Researcher: The binder covers two helices and the adjoining loops of the target, UniProt Q56419, where a hydrophobic patch lies among mostly acidic side chains.

The target sequence is: MEGRTLEEVQEEVFKRHGVLVPKKELEDLAKALEEAGLLLTEKVEARLKEEEEKLKRERPMRLAGLSYPEGEREARAFLEAFRASYPGEGEEARVLLMPHLEPSRVPEVYGAALAALEKTPPPERIYLVGVAHRPLKEKAAALPVPFQTPFGPALPDLPALQALDALLPFELFNTPLAFREEHSLELPLFFLKGRFPEARVLPLLVARRSPELGEALKVVLRDFPGLLVLAVDLSHVGPRFGDTPLTRTLAEEARRRDLGFLERLAEGEPEAALAFLGANPTRIDGVEVVASLLPLLRERKGKVLAHRLDLEAPTLSAVGAGTLVL

The starting minibinder, of 104 residues, is: SPIEEAKRLIEEAIRLAQEGREEEALEKLKEAIKILIENGASPEEVAEIAFRAAMELVRRGAPPELILRLVKEVARAAEEAGASPETVQKIAIEAYDRFREEVG

The two are predicted to dock like this:
Amino acid sequence: MEGRTLEEVQEEVFKRHGVLVPKKELEDLAKALEEAGLLLTEKVEARLKEEEEKLKRERPMRLAGLSYPEGEREARAFLEAFRASYPGEGEEARVLLMPHLEPSRVPEVYGAALAALEKTPPPERIYLVGVAHRPLKEKAAALPVPFQTPFGPALPDLPALQALDALLPFELFNTPLAFREEHSLELPLFFLKGRFPEARVLPLLVARRSPELGEALKVVLRDFPGLLVLAVDLSHVGPRFGDTPLTRTLAEEARRRDLGFLERLAEGEPEAALAFLGANPTRIDGVEVVASLLPLLRERKGKVLAHRLDLEAPTLSAVGAGTLVL
Amino acid sequence: SPIEEAKRLIEEAIRLAQEGREEEALEKLKEAIKILIENGASPEEVAEIAFRAAMELVRRGAPPELILRLVKEVARAAEEAGASPETVQKIAIEAYDRFREEVG
Repeated sequence: MEGRTLEEVQEEVFKRHGVLVPKKELEDLAKALEEAGLLLTEKVEARLKEEEEKLKRERPMRLAGLSYPEGEREARAFLEAFRASYPGEGEEARVLLMPHLEPSRVPEVYGAALAALEKTPPPERIYLVGVAHRPLKEKAAALPVPFQTPFGPALPDLPALQALDALLPFELFNTPLAFREEHSLELPLFFLKGRFPEARVLPLLVARRSPELGEALKVVLRDFPGLLVLAVDLSHVGPRFGDTPLTRTLAEEARRRDLGFLERLAEGEPEAALAFLGANPTRIDGVEVVASLLPLLRERKGKVLAHRLDLEAPTLSAVGAGTLVL
Repeated sequence: SPIEEAKRLIEEAIRLAQEGREEEALEKLKEAIKILIENGASPEEVAEIAFRAAMELVRRGAPPELILRLVKEVARAAEEAGASPETVQKIAIEAYDRFREEVG
């Protein structure tokens, strides 16, 4: 009944159902609905506040037993199986682009990331930059708490996070609830923590393009060196994403688009990579991450280690995933 | 003049910091910075003020967390005075860089 007078509602009911409901009965109903809505709002607010307070202390596993094993021994075997699914050798990474797609769907792409990590000296810290799937109060956010994993807690690098927050024109620690179910951090973190158990982590989310984040990270990485990880997926095509059913031709186009993007990044030309996508509107997950981090990607040359367009035949849809080292 | 008032506030902030009255010093500094921004001070000029205040806190043995807080609060004062997000960030980075150069 929002935006309508009771007389307008009464007329609508009469027109549709042939029943004239007295104004008093509509007023009583509207009051009852308002009271019920208020009580529900209070319960939701109380629950969200409780969840937020929990997230100020730690971020628990949400995908253990679903996307990766809960027990440490089984989790280590899982890592080794993923490494084995990629027969190639990695390359040392200062920047690693890796997916956050369900690991079992693109095992060799995660395996390529593990191969890169094998060639990478253990970092003191990992800058893990994911894609916010829930709204943030600002363009970007961090959660400065331990993230639980089967390998133990991934501890936050508080000095680096505090420096990063100090260099941003907005509060970095702004939306704890956005981290509660954020798989773009949890899934890559499983692999990163399994390989680098002593590294501290900066868990970061990007919701919208933030040039300020890139400029601040350039300064923080200078003073707090570490591994930069872009945890992003590539093309999203087909009906699951509001698109036409995937055909062989459309799949090949998505594959070429993904590889063209990754190869331009590998040439140290992130602006060219974004321009390549902008000429053909795209559903590449994480474009905002790349667009935010331009100062960290320019002139860094590297190599595409793996790519898969993961086909889902029942839904006629696909998601691209890749592994890039810079 | 507004510039002379800002200078007096900065001198008062330094004196308060030397006396260990850090919260009061910060408030005076924020007031001075708002005046400077409103009268066209450059990011480099505001960063110099933040650097001087930071060095006074270092001289008194302040931990790095307080220095980072000072950098953030100075930048926030510029925002409150109407500075763009880009200007706010330039102030913060310049002050931080000058501090890092001095202490390594």

Modeller: The binder meets that surface with its fourth and fifth helices. Every structure and binding effect here is computed rather than measured.

Researcher: What does Q89L/F99I do? Binder Gln89, on helix 5, hydrogen-bonds to the backbone of target Leu167 and Glu212, while binder Phe99 has no steady target contact.

Modeller: Predicted binding is about unchanged, so the parent stays. Leu89 cannot make those bonds and rests against target Glu215; new packing may offset the loss.

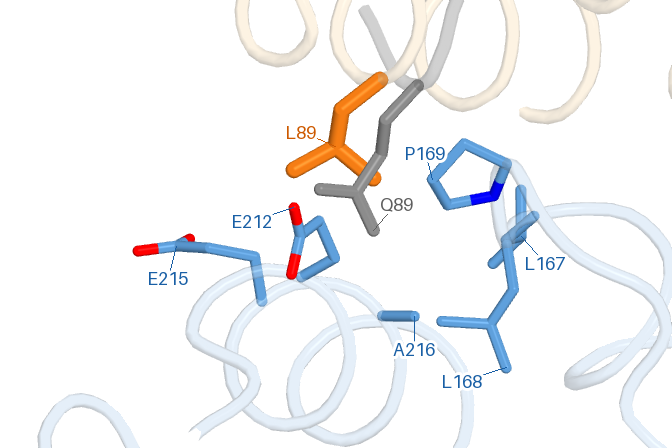
Q89L, with the old side chain gray, the new one orange, and target residues including Leu167, Glu212 and Glu215 blue. The close-ups each come from a single predicted structure, whose polar contacts are dashed; the discussion ignores those that don't recur across predictions.

Researcher: And A75V/F99I? Binder Ala75, on helix 4, also lacks a steady contact.

Modeller: The model finds little difference, and the parent is retained. Val75 only grazes target Ala166, Leu168 and Pro169, while the pose shifts and binder Leu68 leaves Ala166.

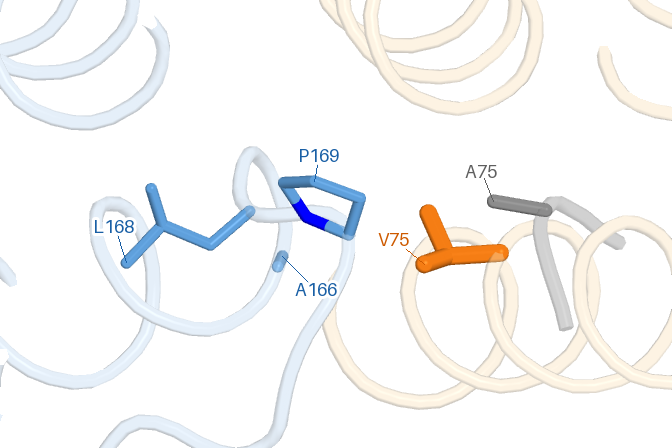
A75V beside target Ala166, Leu168 and Pro169.

Researcher: What about K72Y/R100K? Binder Lys72 forms a salt bridge with target Asp165 and hydrogen-bonds to the target backbone at Asp165, Leu168 and Phe170. Binder Arg100 pairs with target Asp223.

Modeller: This variant is far less likely to bind, by the model, and has no reliable placement. Tyrosine probably cannot replace an ammonium group nestled among carbonyls, though R100K may contribute.

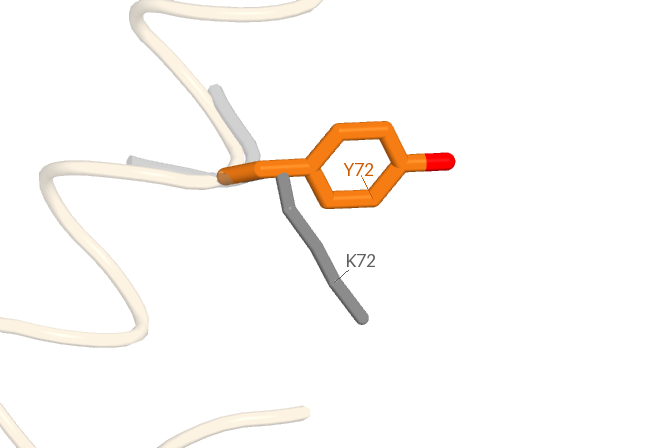
K72Y, with the old binder laid onto the new pose and no target residue near enough to draw.

Researcher: How does L68Y/Q89R/F99I fare? Besides changing Gln89 and Phe99, it replaces binder Leu68, which lies against target Gln162, Ala163 and Ala166.

Modeller: It is predicted to destabilize the complex greatly, and the pose is uncertain. Tyrosine may be too bulky against that target helix, but its effect is inseparable from the others.

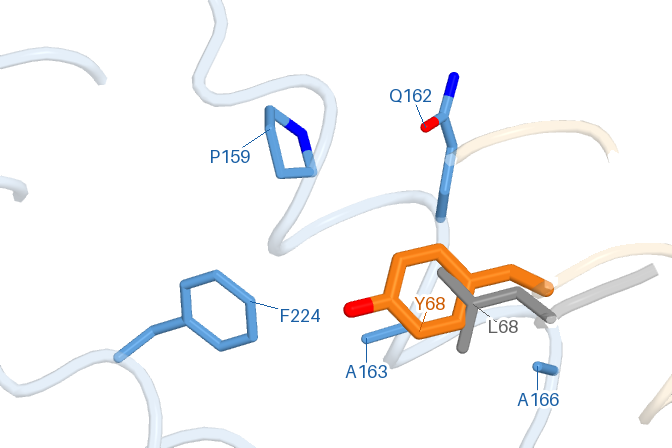
L68Y with target residues including Gln162, Ala163 and Ala166.

Researcher: What happens with E86D/F99I? Neither helix 5 residue steadily touches the target.

Modeller: Predicted binding is greatly improved, and this becomes the parent. Neither new side chain makes a steady contact either, so the contacts do not explain the gain, and neither mutation earns sole credit.

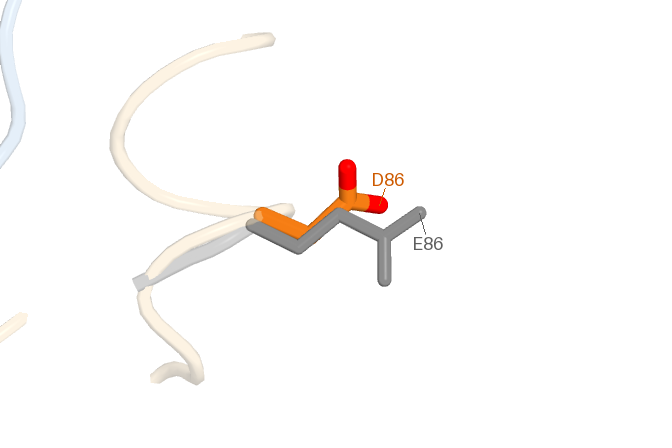
E86D, with no target residue close enough to draw.

Researcher: And E79K/D86E? Binder Glu79, on helix 4, only brushes target Pro169, and Asp86 reverts to glutamate.

Modeller: The pair is predicted to stabilize the complex, so the parent now differs from the start by E79K/F99I. Lys79 hydrogen-bonds to the backbone of target Pro169, while binder Glu86 sits near the like-charged target Glu212. A positive charge plausibly suits this acidic surface enough to outweigh that repulsion.

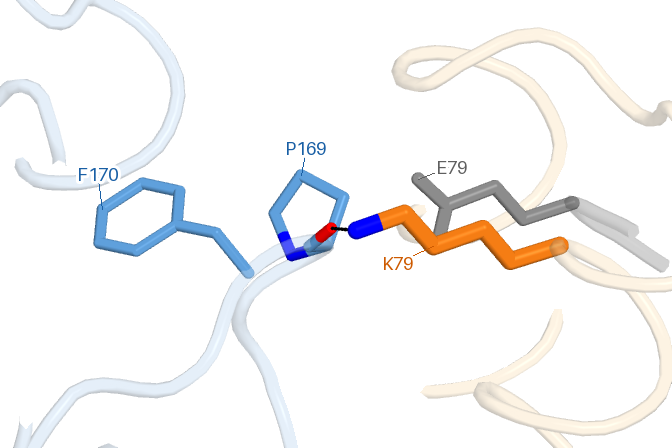
E79K beside target Pro169 and Phe170.

Researcher: Binder Pro85, on helix 5, rests on target Pro169. What does P85F do?

Modeller: It leaves predicted binding essentially unchanged and is not kept. Phe85 reaches target Phe170 as well as Pro169, apparently without net benefit.

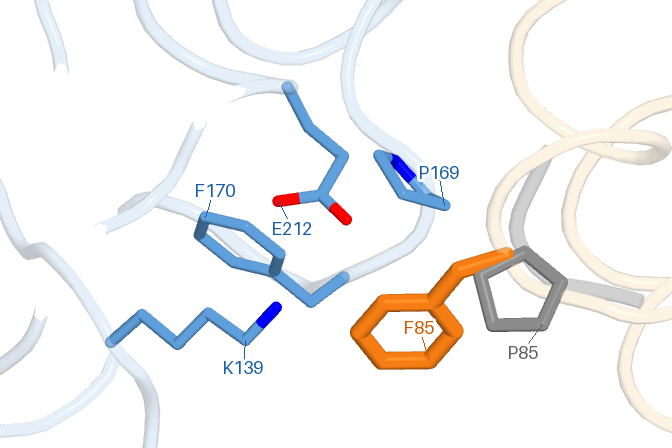
P85F with target Lys139, Pro169, Phe170 and Glu212.

Researcher: What about K79E/Q89R? Both binder residues hydrogen-bond to the target backbone, and Gln89 now also touches target Pro169.

Modeller: Predicted binding is sharply reduced. Glu79 has no steady contact, and Arg89 lies against target Glu215. Losing the backbone bonds at both positions is a likely cause.

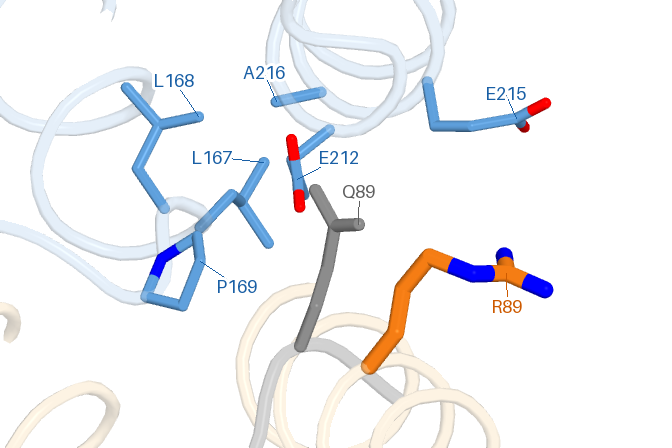
Q89R among target residues including Leu167, Glu212 and Glu215.

Researcher: And K79E/Q89F, replacing the same hydrogen-bonding pair?

Modeller: By the model, binding is much less likely. With no trustworthy pose, I can only note that phenylalanine lacks glutamine's hydrogen-bonding amide and that Glu79 adds negative charge.

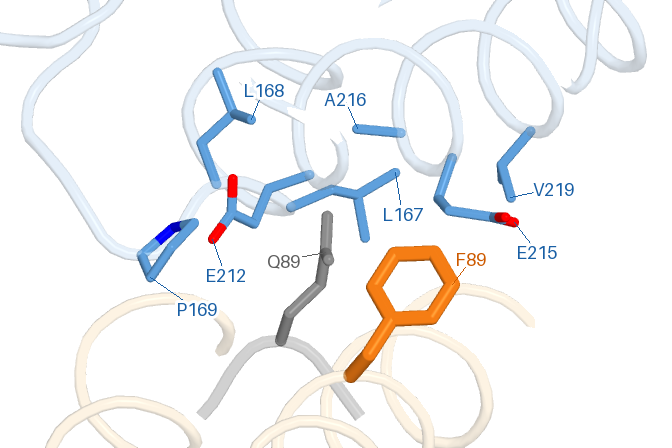
Q89F with target residues including Leu167, Glu212 and Val219.

Researcher: How about L68Y/K79E/Q89W? That also replaces binder Leu68, now against target Gln162 and Ala163.

Modeller: A large destabilization is predicted, again without a dependable pose. The larger rings might crowd the interface, but the charge reversal could also be responsible.

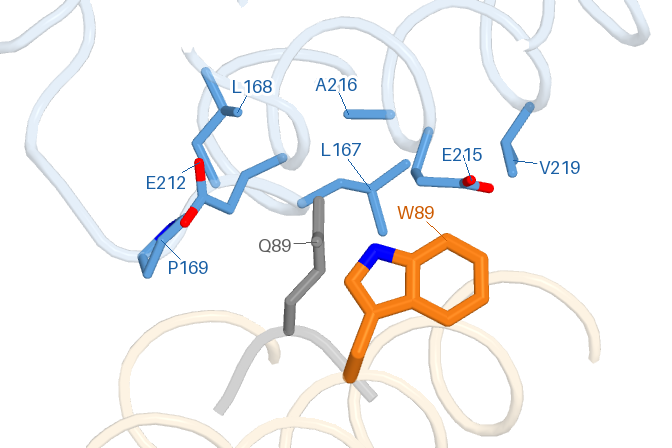
Q89W with target residues including Leu167, Pro169 and Glu212.

Researcher: What of K79E/V103W? Binder Lys79 bonds to target Pro169, whereas binder Val103, at the end of helix 5, makes no steady contact.

Modeller: Predicted binding is greatly reduced, so the parent stands. Glu79 just skims Pro169, and Trp103 finds no steady partner. K79E is common to these recent losses, which suggests that lysine matters, although it is never changed alone.

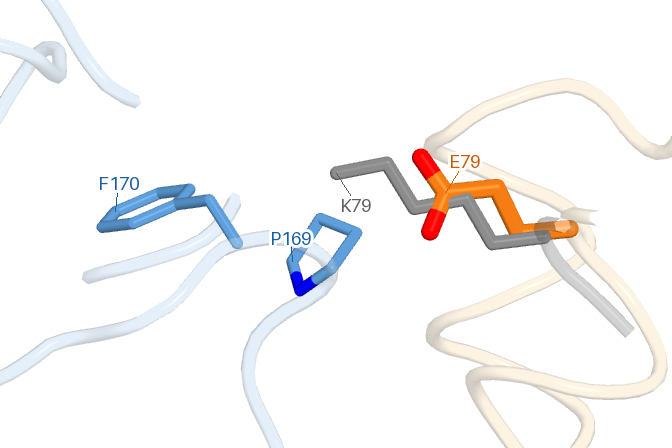
K79E beside target Pro169 and Phe170.

Researcher: What does L57F/D97E give? Binder Leu57, on helix 3, has no steady target contact, and binder Asp97, on helix 5, forms a salt bridge with target Arg222.

Modeller: This variant is more likely to bind, by the model, and becomes the parent. Glu97 keeps the bridge and Phe57 stays off the interface. Binder Ile93 loses target Val219, and binder Arg100 comes near the like-charged Arg222. Glutamate's longer reach or altered packing within the binder might help, but the contacts do not settle it.

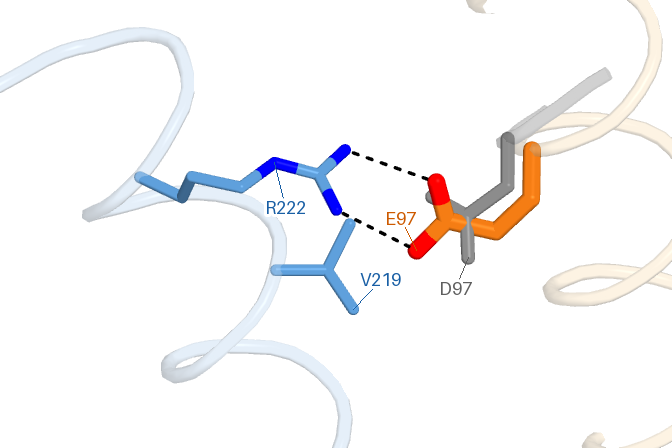
D97E beside target Val219 and Arg222.

Researcher: And Y96H? Binder Tyr96 lies against target Leu167, Val219 and Asp223, and hydrogen-bonds to that aspartate.

Modeller: This mutation alone is predicted to destabilize the complex strongly. His96 keeps the hydrogen bond and the hydrophobic contacts but no longer packs against Asp223. Binder Lys72 loses its bonds to target Leu168 and Phe170, and binder Glu65 its backbone bond to target Gln162. The larger ring may be needed to seat both helices.

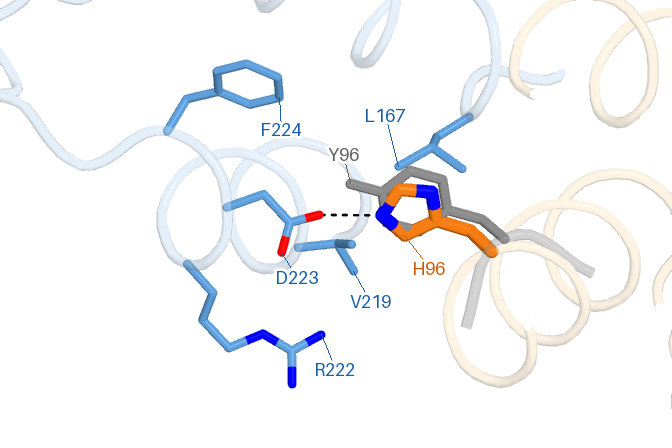
Y96H with target residues including Leu167, Val219 and Asp223.

Researcher: Binder Val88, on helix 5, touches target Pro169. What happens with V88W?

Modeller: Predicted binding is much reduced. Trp88 reaches target Pro169 and Phe170, but binder Lys72 loses a salt bridge with target Glu171, and binder Glu65 its bond to target Gln162. The bulky ring probably nudges helix 4 out of place.

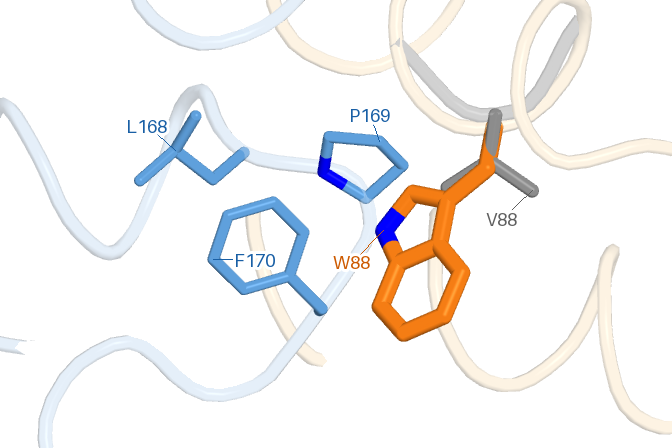
V88W beside target Leu168, Pro169 and Phe170.

Researcher: Which design is best overall?

Modeller: The parent carrying L57F/E79K/D97E/F99I, which has a confidently modelled interface and greatly improved predicted binding over the start.

Its sequence is: SPIEEAKRLIEEAIRLAQEGREEEALEKLKEAIKILIENGASPEEVAEIAFRAAMEFVRRGAPPELILRLVKEVARAAKEAGASPETVQKIAIEAYERIREEVG

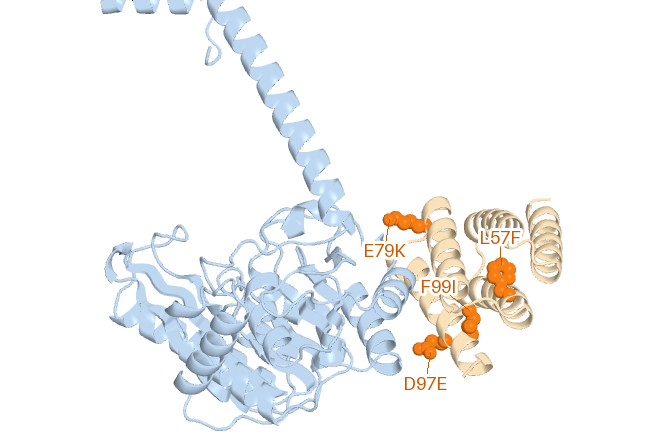
The final complex, with the target pale blue, the binder pale orange, and side chains that differ from the start as orange spheres.

Researcher: So what does this target want from a binder?

Modeller: The predictions favor modest hydrophobic side chains in the middle: binder Leu68 and Val71 against the target helix around Ala163 and Ala166, binder Pro85 and Val88 on target Pro169, and binder Ala92 and Ile93 on target Leu167. Beside them, binder Tyr96 supplies both packing and a hydrogen bond. Binder Gln89 bonds to the target backbone, though leucine appears tolerated there.

Around this they favor complementary charges: binder Lys72 at target Asp165 and the loop backbone, binder Arg76 at target Glu171, binder Arg100 at target Asp223, and binder Glu97 at target Arg222. Lysine seems preferable to glutamate at binder position 79, although its hydrogen bond does not persist in the final model.

The clearest things to avoid in the binder are histidine at 96 and tryptophan at 88. Tyrosine at 68 or 72, and arginine or aromatic rings at 89, are also suspect, but they appear only alongside other mutations.